# Swaps in a nanobody against an Lrp/AsnC ligand binding domain-containing protein

The target was the Lrp/AsnC ligand binding domain-containing protein from Candidatus Bathyarchaeota archaeon.

Target sequence: MQISVYILVEVERGEPWQVASEISRIEGVKTAHAVTGQYDIIVYAELDSLETLKDVIKRIHAIEGVQHTQTAVCLP

Starting nanobody, numbered sequentially along the chain: EVQLVESGGGVVQPGGSLRLSCAASGFTFSDIKMYWYRQAAGIERELIASISHTGWALYVDSVKGRFTISRDNSENTMYLQMNSLRAEDTGLYYCAALEPSSLEDIITGLPKYWGQGTLVTVSS

The predicted pose of the binder on its target:
């Protein structure tokens, strides 16, 4: 079962482009773009399971400068 | 059962120091991103510092350079060293944890687990 998600990322320190680049290397991440507005990065990912989603979120929070994430799970 | 218990709060003079502790139980502490929040009277609870499961720390500007967050995974404890305290630092200090196994926490990005708070009063 495939899960499609958008992950909104806030960065308090560091370069948004550098953080987006690091996120784009995570397996399952299709795009990661630095954006304007309340959040700094919008991530789109296609993942195999909720366990994979948890792992991706954990990996994002390990990146320097990541303060907050919020995830929207796509409805079929 | 997950528990977070803060300690180390008290009354100090401006310019003084305090060290807060947050003892955690009921989960694998080394996997968990941890947070310190504070709440002053009449103000919403605010994030002041966080520390990732790998030890990387982040601070809001108002405490940067004065406060140091740290963790000791062997003792399942997080700390907040507070130096150069000001009257504006007065408030209830809460530790909080984001549980990576909780779908609700992942979706909202908000910590599920909270301590009861420890009071810090900075007064002359």
């Amino acid at each position: 079962m495939q899960i499609s998600v958008y992950i909104l990322v806030e960065v308090e320190r560091g370069e948004p482009w550098q953080v987006a680049s690091e996120i784009s290397r995570i397996e399952g991440v299709k795009t990661a773009h630095a954006v304007t507005g309340q959040y700094d990065i919008i991530v789109y990912a296609e993942l195999d399971s909720l366990e994979t989603l948890k792992d991706v979120i954990k990996r994002i929070h390990a990146i320097e400068g990541v303060q907050h994430t919020q995830t929207a799970v796509c409805l079929p | 059962e997950v528990q977070l218990v803060e300690s180390g709060g008290g009354v100090v003079q401006p310019g003084g120091s305090l060290r807060l502790s947050c003892a955690a139980s009921g989960f694998t502490f080394s996997d968990i991103k941890m947070y310190w929040y504070r709440q002053a009277a009449g103000i919403e609870r605010e994030l002041i510092a966080s520390i990732s499961h790998t030890g990387w720390a982040l601070y809001v500007d108002s405490v940067k350079g004065r406060f140091t967050i740290s963790r000791d995974n062997s003792e399942n404890t997080m700390y907040l060293q507070m130096n150069s305290l000001r009257a504006e630092d007065t408030g209830l200090y809460y530790c909080a944890a984001l549980e990576p196994s909780s779908l609700e926490d992942i979706i909202t990005g908000l910590p599920k687990y909270w301590g009861q708070g420890t009071l810090v009063t900075v007064s002359s």

All structures and outcomes described here were computed, not measured.

## S101E

In the starting template, CDR3 residue S101 hydrogen-bonded to target K54 through a backbone group. With glutamate there, predicted binding was improved, and this variant became the template. The bond persisted, and binder L103 and I107 gained contact with target V73. A negative charge may have suited the nearby lysine, although no salt bridge appeared.

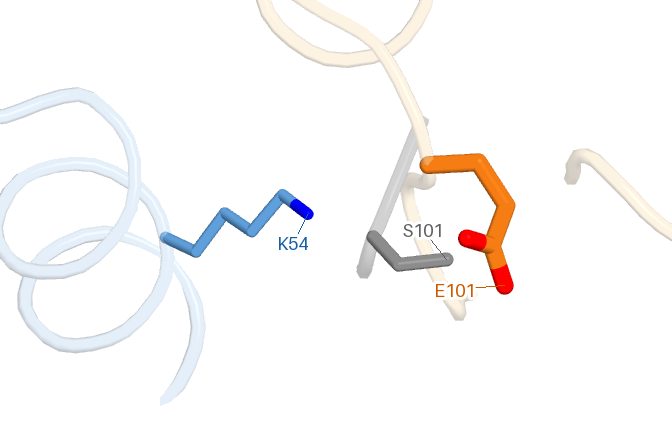
S101E beside target K54, with the old side chain gray, the new one orange and the target residue blue. Each close-up shows one of several predicted models, with close polar atoms joined by dashes; only those that persist from model to model count as bonds in the text.

## G109L

Leucine replaced CDR3 residue G109, which had grazed target H68 and T69. The variant was a far poorer predicted binder. It could not be placed reliably on the target, perhaps because the loop needed glycine's small size or backbone freedom.

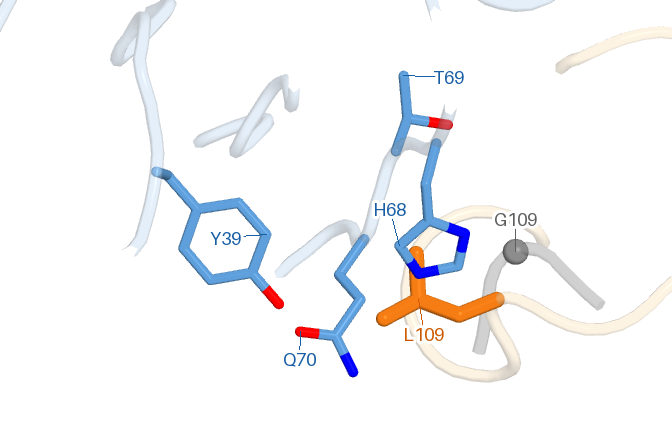
G109L overlaid on the template's pose, with target Y39, H68, T69 and Q70.

## P100L and T108Q

Both swaps lay in CDR3, where P100 had brushed target K54 and T108 had skimmed target H68, T69 and Q70. The modelled interface improved, and both were carried forward. Binder L100 rested against target I57, while Q108 made a backbone hydrogen bond with target H68. Binder I106 also reached target L50, though the packing against target V73 was lost. Extra hydrophobic burial or the new bond could have helped, but this variant did not separate the swaps.

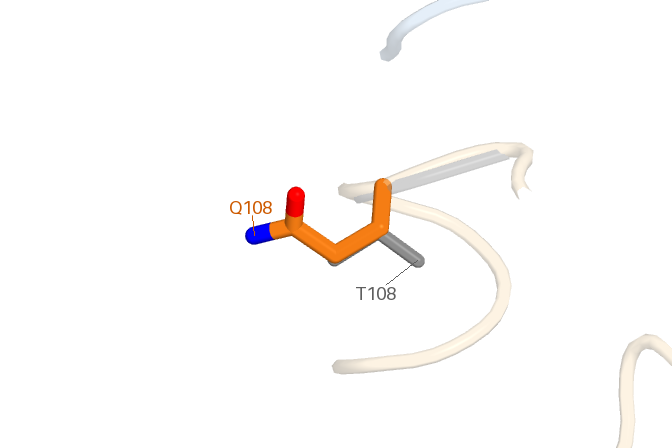
T108Q, with no target residue near enough to draw.

## K33Q

CDR1 residue K33, swapped here for glutamine, had lain against target H61 and hydrogen-bonded to it and to the backbone of target V66 and Q67. Predicted binding was sharply reduced. Glutamine kept the H61 contacts but lost the backbone bonds, and binder I106 lost its bond to target T71. Lysine's long reach and charged tip probably suited those backbone carbonyls better.

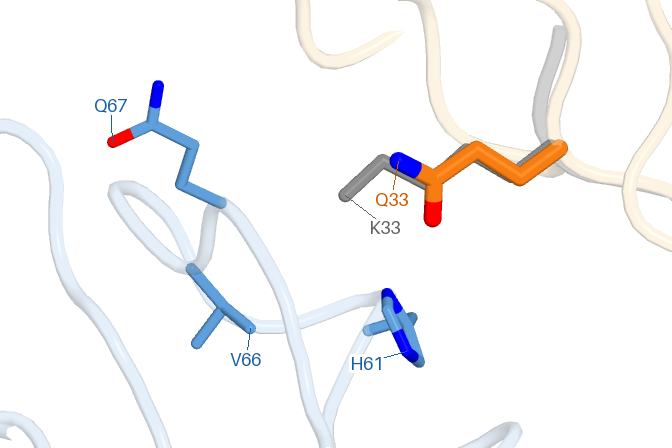
K33Q with target H61, V66 and Q67.

## L58K

In CDR2, L58 sat against target E12, G65 and Q67. A lysine there was expected to give a much weaker binder. It still touched E12 and Q67 but left G65, and formed no salt bridge with E12. Placing a charge where leucine had covered the surface likely carried a desolvation cost.

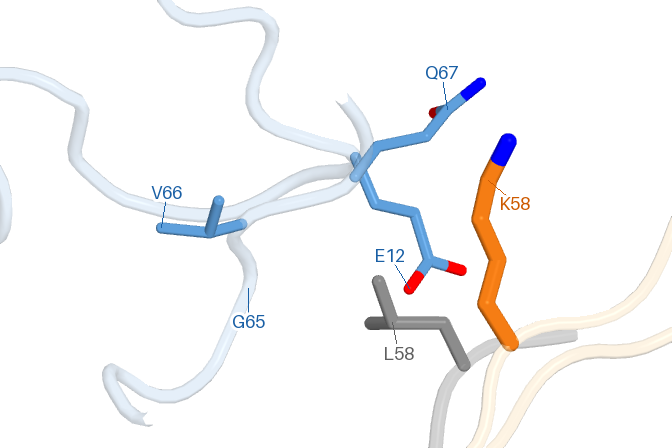
L58K with target E12, G65, V66 and Q67.

## H53W and I106Y

This variant enlarged CDR2 residue H53, which touched target K58 and A62, and CDR3 residue I106, which nestled among target L50, L53, K54, I57 and T71. The modelled interface deteriorated greatly. Tryptophan added contact with target H61, while tyrosine kept the backbone bond to T71 but no longer packed against it. Either ring may have been too bulky, and neither could be blamed alone.

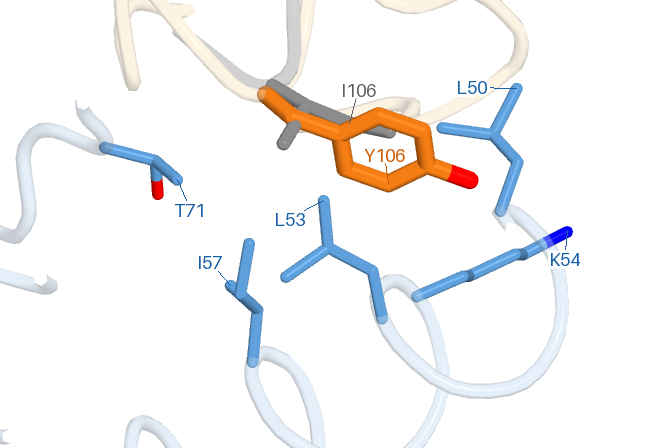
I106Y with target L50, L53, K54, I57 and T71.

## H53P

Binder H53, lying against target K58 and A62, was next changed to proline. The result was a poorer predicted binder. Proline made no lasting contact with the target, and binder D31 lost its packing and salt bridge with target K58. Histidine may therefore have both covered this helix and helped hold the lysine in place.

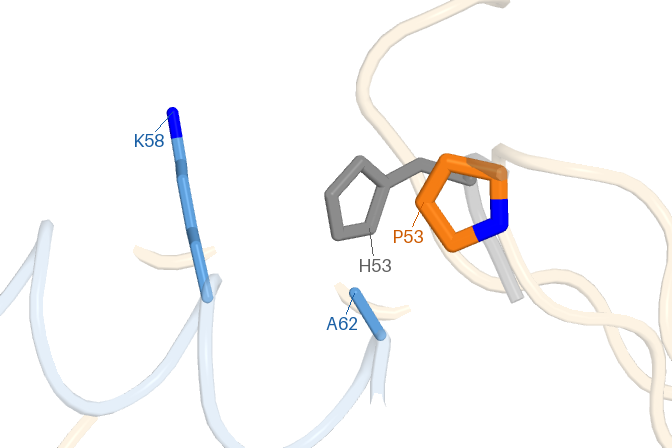
H53P with target K58 and A62.

## W56R and L100V

Arginine replaced CDR2 residue W56, which leaned on target E64, and valine replaced binder L100, which met target I57. Predicted binding fell steeply. No dependable bound arrangement emerged, so contacts could not explain the loss. The shorter valine might have fallen short of I57, but its effect could not be separated from the arginine's.

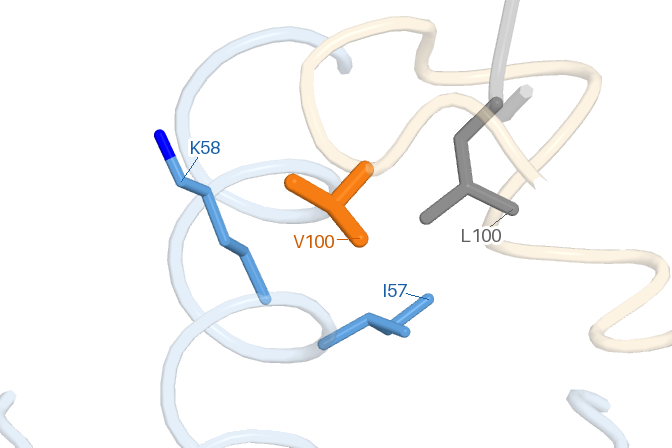
L100V overlaid on the template's pose, with target I57 and K58.

## L100T

Here binder L100, the partner of target I57, was swapped alone for threonine. This made a far poorer predicted binder. Threonine only brushed target K54 and K58, and the backbone bonds from binder I106 to target T71 and from binder Q108 to target H68 disappeared. Leucine's hydrophobic reach to I57 seemed to steady much of CDR3.

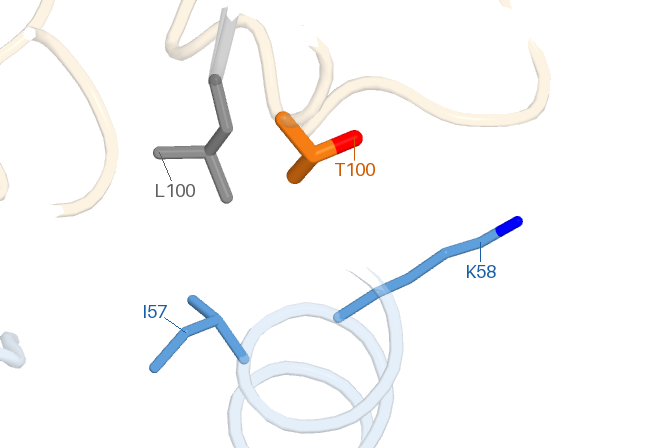
L100T with target I57 and K58.

## K33F

Phenylalanine took the place of binder K33, which had bonded to target H61 and the backbone of V66 and Q67. The modelled interface deteriorated severely. The ring lay against H61 but made none of those hydrogen bonds, and binder L100 shifted from target I57 to H61. As with glutamine, touching the histidine was apparently insufficient without the backbone bonds.

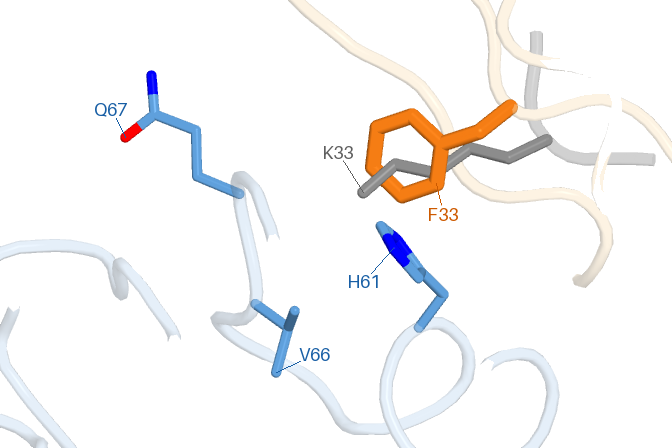
K33F with target H61, V66 and Q67.

## L98Q

CDR3 residue L98 rested on target H61. The glutamine variant was expected to be a weaker binder. It gained a hydrogen bond to H61, but binder I106 lost its packing with target L50 and I57. A polar group gives up bonds to water on entering an interface, so the new bond may not have repaid the lost nonpolar contact.

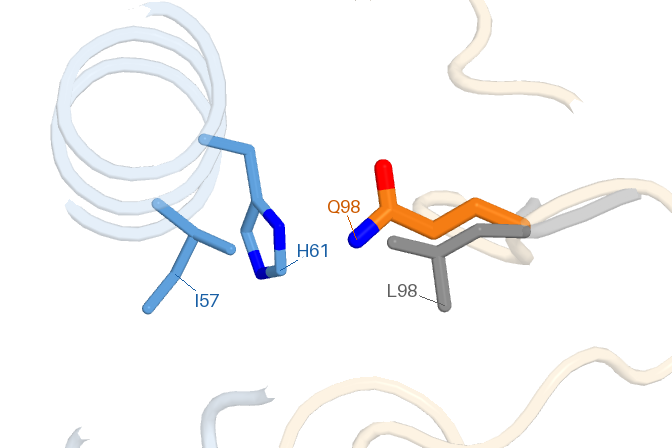
L98Q with target I57 and H61.

## D31G and E101H

These swaps removed the acidic side chains of CDR1 residue D31, salt-bridged to target K58, and binder E101, by now only lightly touching target K54. Predicted binding was reduced. Glycine scarcely reached K58, and histidine had no consistent target contact. Losing negative charge beside this lysine-bearing helix was a plausible cause, though each swap's share remained unknown.

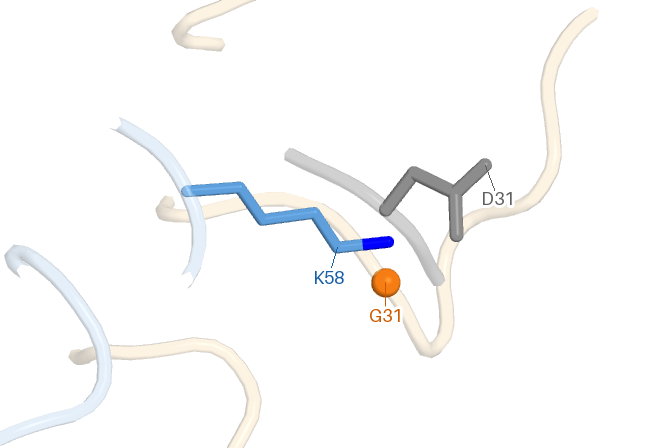
D31G with target K58.

## T54V

In CDR2, T54 made only glancing contact with target A62. Valine gave a better predicted binder and joined the template. It settled against A62, with no contact changes elsewhere. The two side chains are similar in shape, so exchanging a hydroxyl for a methyl probably gave the alanine a more suitable nonpolar neighbour.

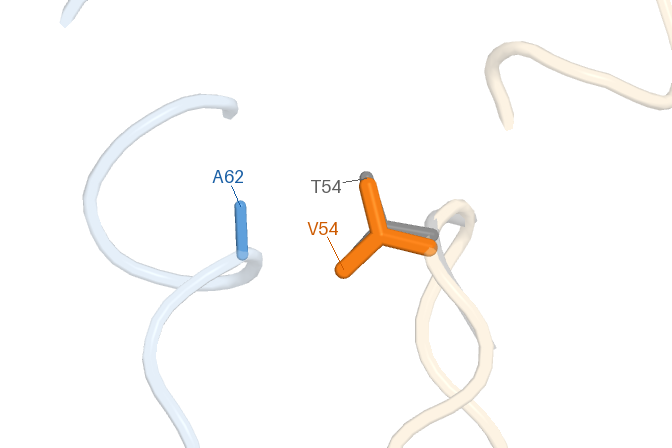
T54V with target A62.

## L103I

CDR3 residue L103, at the fringe of target L50 and V73, became isoleucine. Predicted binding was essentially unchanged, and the template kept leucine. Isoleucine lightly touched target L50, L53 and V73, suggesting that the fit was too loose for branching to matter.

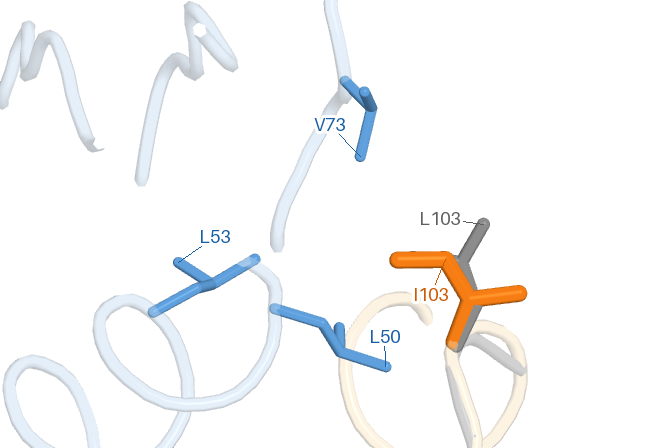
L103I with target L50, L53 and V73.

## W56R

Binder W56 lay against target E64 and hydrogen-bonded to the backbone of target A62. With arginine as the only swap, the modelled interface deteriorated. Arginine kept both contacts and added a salt bridge to E64, but binder S50 lost its hydrogen bond to target Q67. The charge pair apparently did not make up for that bond or for tryptophan's broad face. The drop was smaller than for the earlier pairing with L100V, hinting that valine had also hurt, although the templates differed.

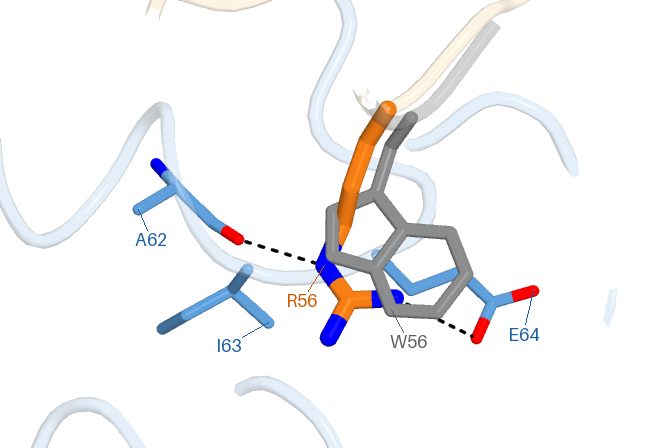
W56R with target A62, I63 and E64.

## L110V

Valine shortened CDR3 residue L110, which just grazed target H68. The modelled interface was about as good as before, and the swap was not kept. Valine was similarly peripheral, which probably explained the tolerance. A salt bridge appeared between binder D61 and target R13 without evident benefit.

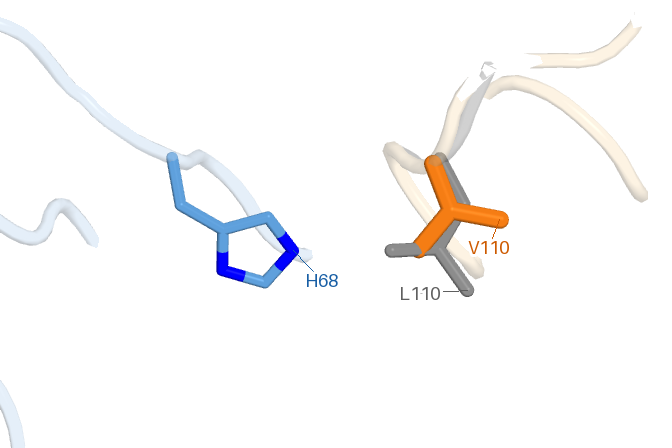
L110V with target H68.

## L58K on the template carrying V54

Lysine again replaced binder L58, which now touched target E12, R13, G65 and Q67. Predicted binding was greatly reduced. This time the lysine formed a salt bridge with E12, but it lost the packing on R13 and Q67, and binder S50 no longer bonded to Q67. Both lysine variants suggested that this patch preferred nonpolar cover, despite its glutamate.

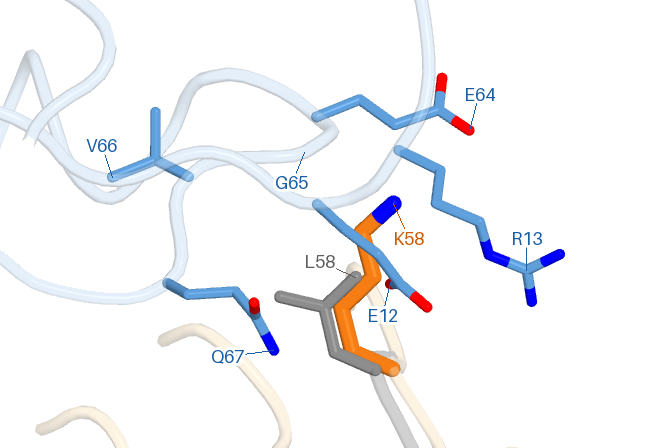
L58K with target E12, R13, E64, G65, V66 and Q67.

## The resulting design

The best design was the T54V variant, which also carried S101E, P100L and T108Q. It was expected to be a much stronger binder than the start, and its interface was predicted with confidence.

Final sequence: EVQLVESGGGVVQPGGSLRLSCAASGFTFSDIKMYWYRQAAGIERELIASISHVGWALYVDSVKGRFTISRDNSENTMYLQMNSLRAEDTGLYYCAALELESLEDIIQGLPKYWGQGTLVTVSS

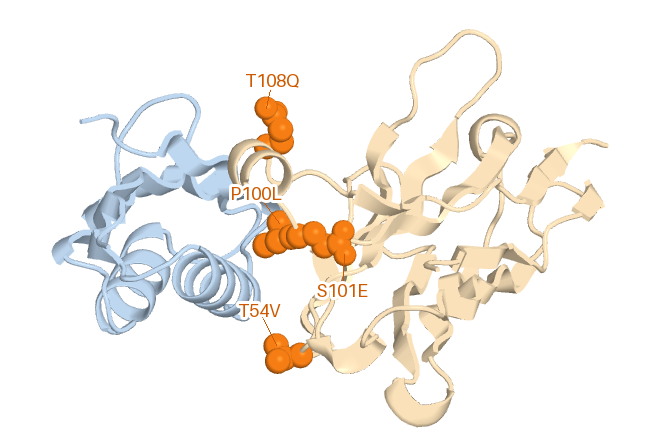
The final complex, with the target pale blue, the binder pale orange and side chains that differ from the start as orange spheres.

## What this target wants from a binder

Along the target's helical face, the predictions favored nonpolar side chains of moderate size: binder L100 on target I57, V54 on target A62 and L98 on target H61. Binder I106 sat among target L50, L53, K54 and I57, though it was never swapped alone. Backbone hydrogen bonds tied binder I106, I107 and Q108 to the target strand at T71 and H68, with glycine preferred to leucine at binder position 109.

Among polar contacts, the predictions favored binder K33, whose tip reached target H61 and the backbone of V66 and Q67. They also favored binder H53 beside target K58 and glutamate at binder position 101 near target K54. Support for the salt bridge from binder D31 to target K58 was less direct. Over the target's loops, the preferred binder residues were aromatic W56 and aliphatic L58, while positions 103 and 110 tolerated conservative swaps.

The changes to avoid were removing the lysine at binder position 33, crowding 109, placing proline at 53, making 98 or 100 polar, and putting a positive charge at 56 or 58. In these models, a new salt bridge or hydrogen bond did not compensate for replacing a well-fitted hydrophobic side chain.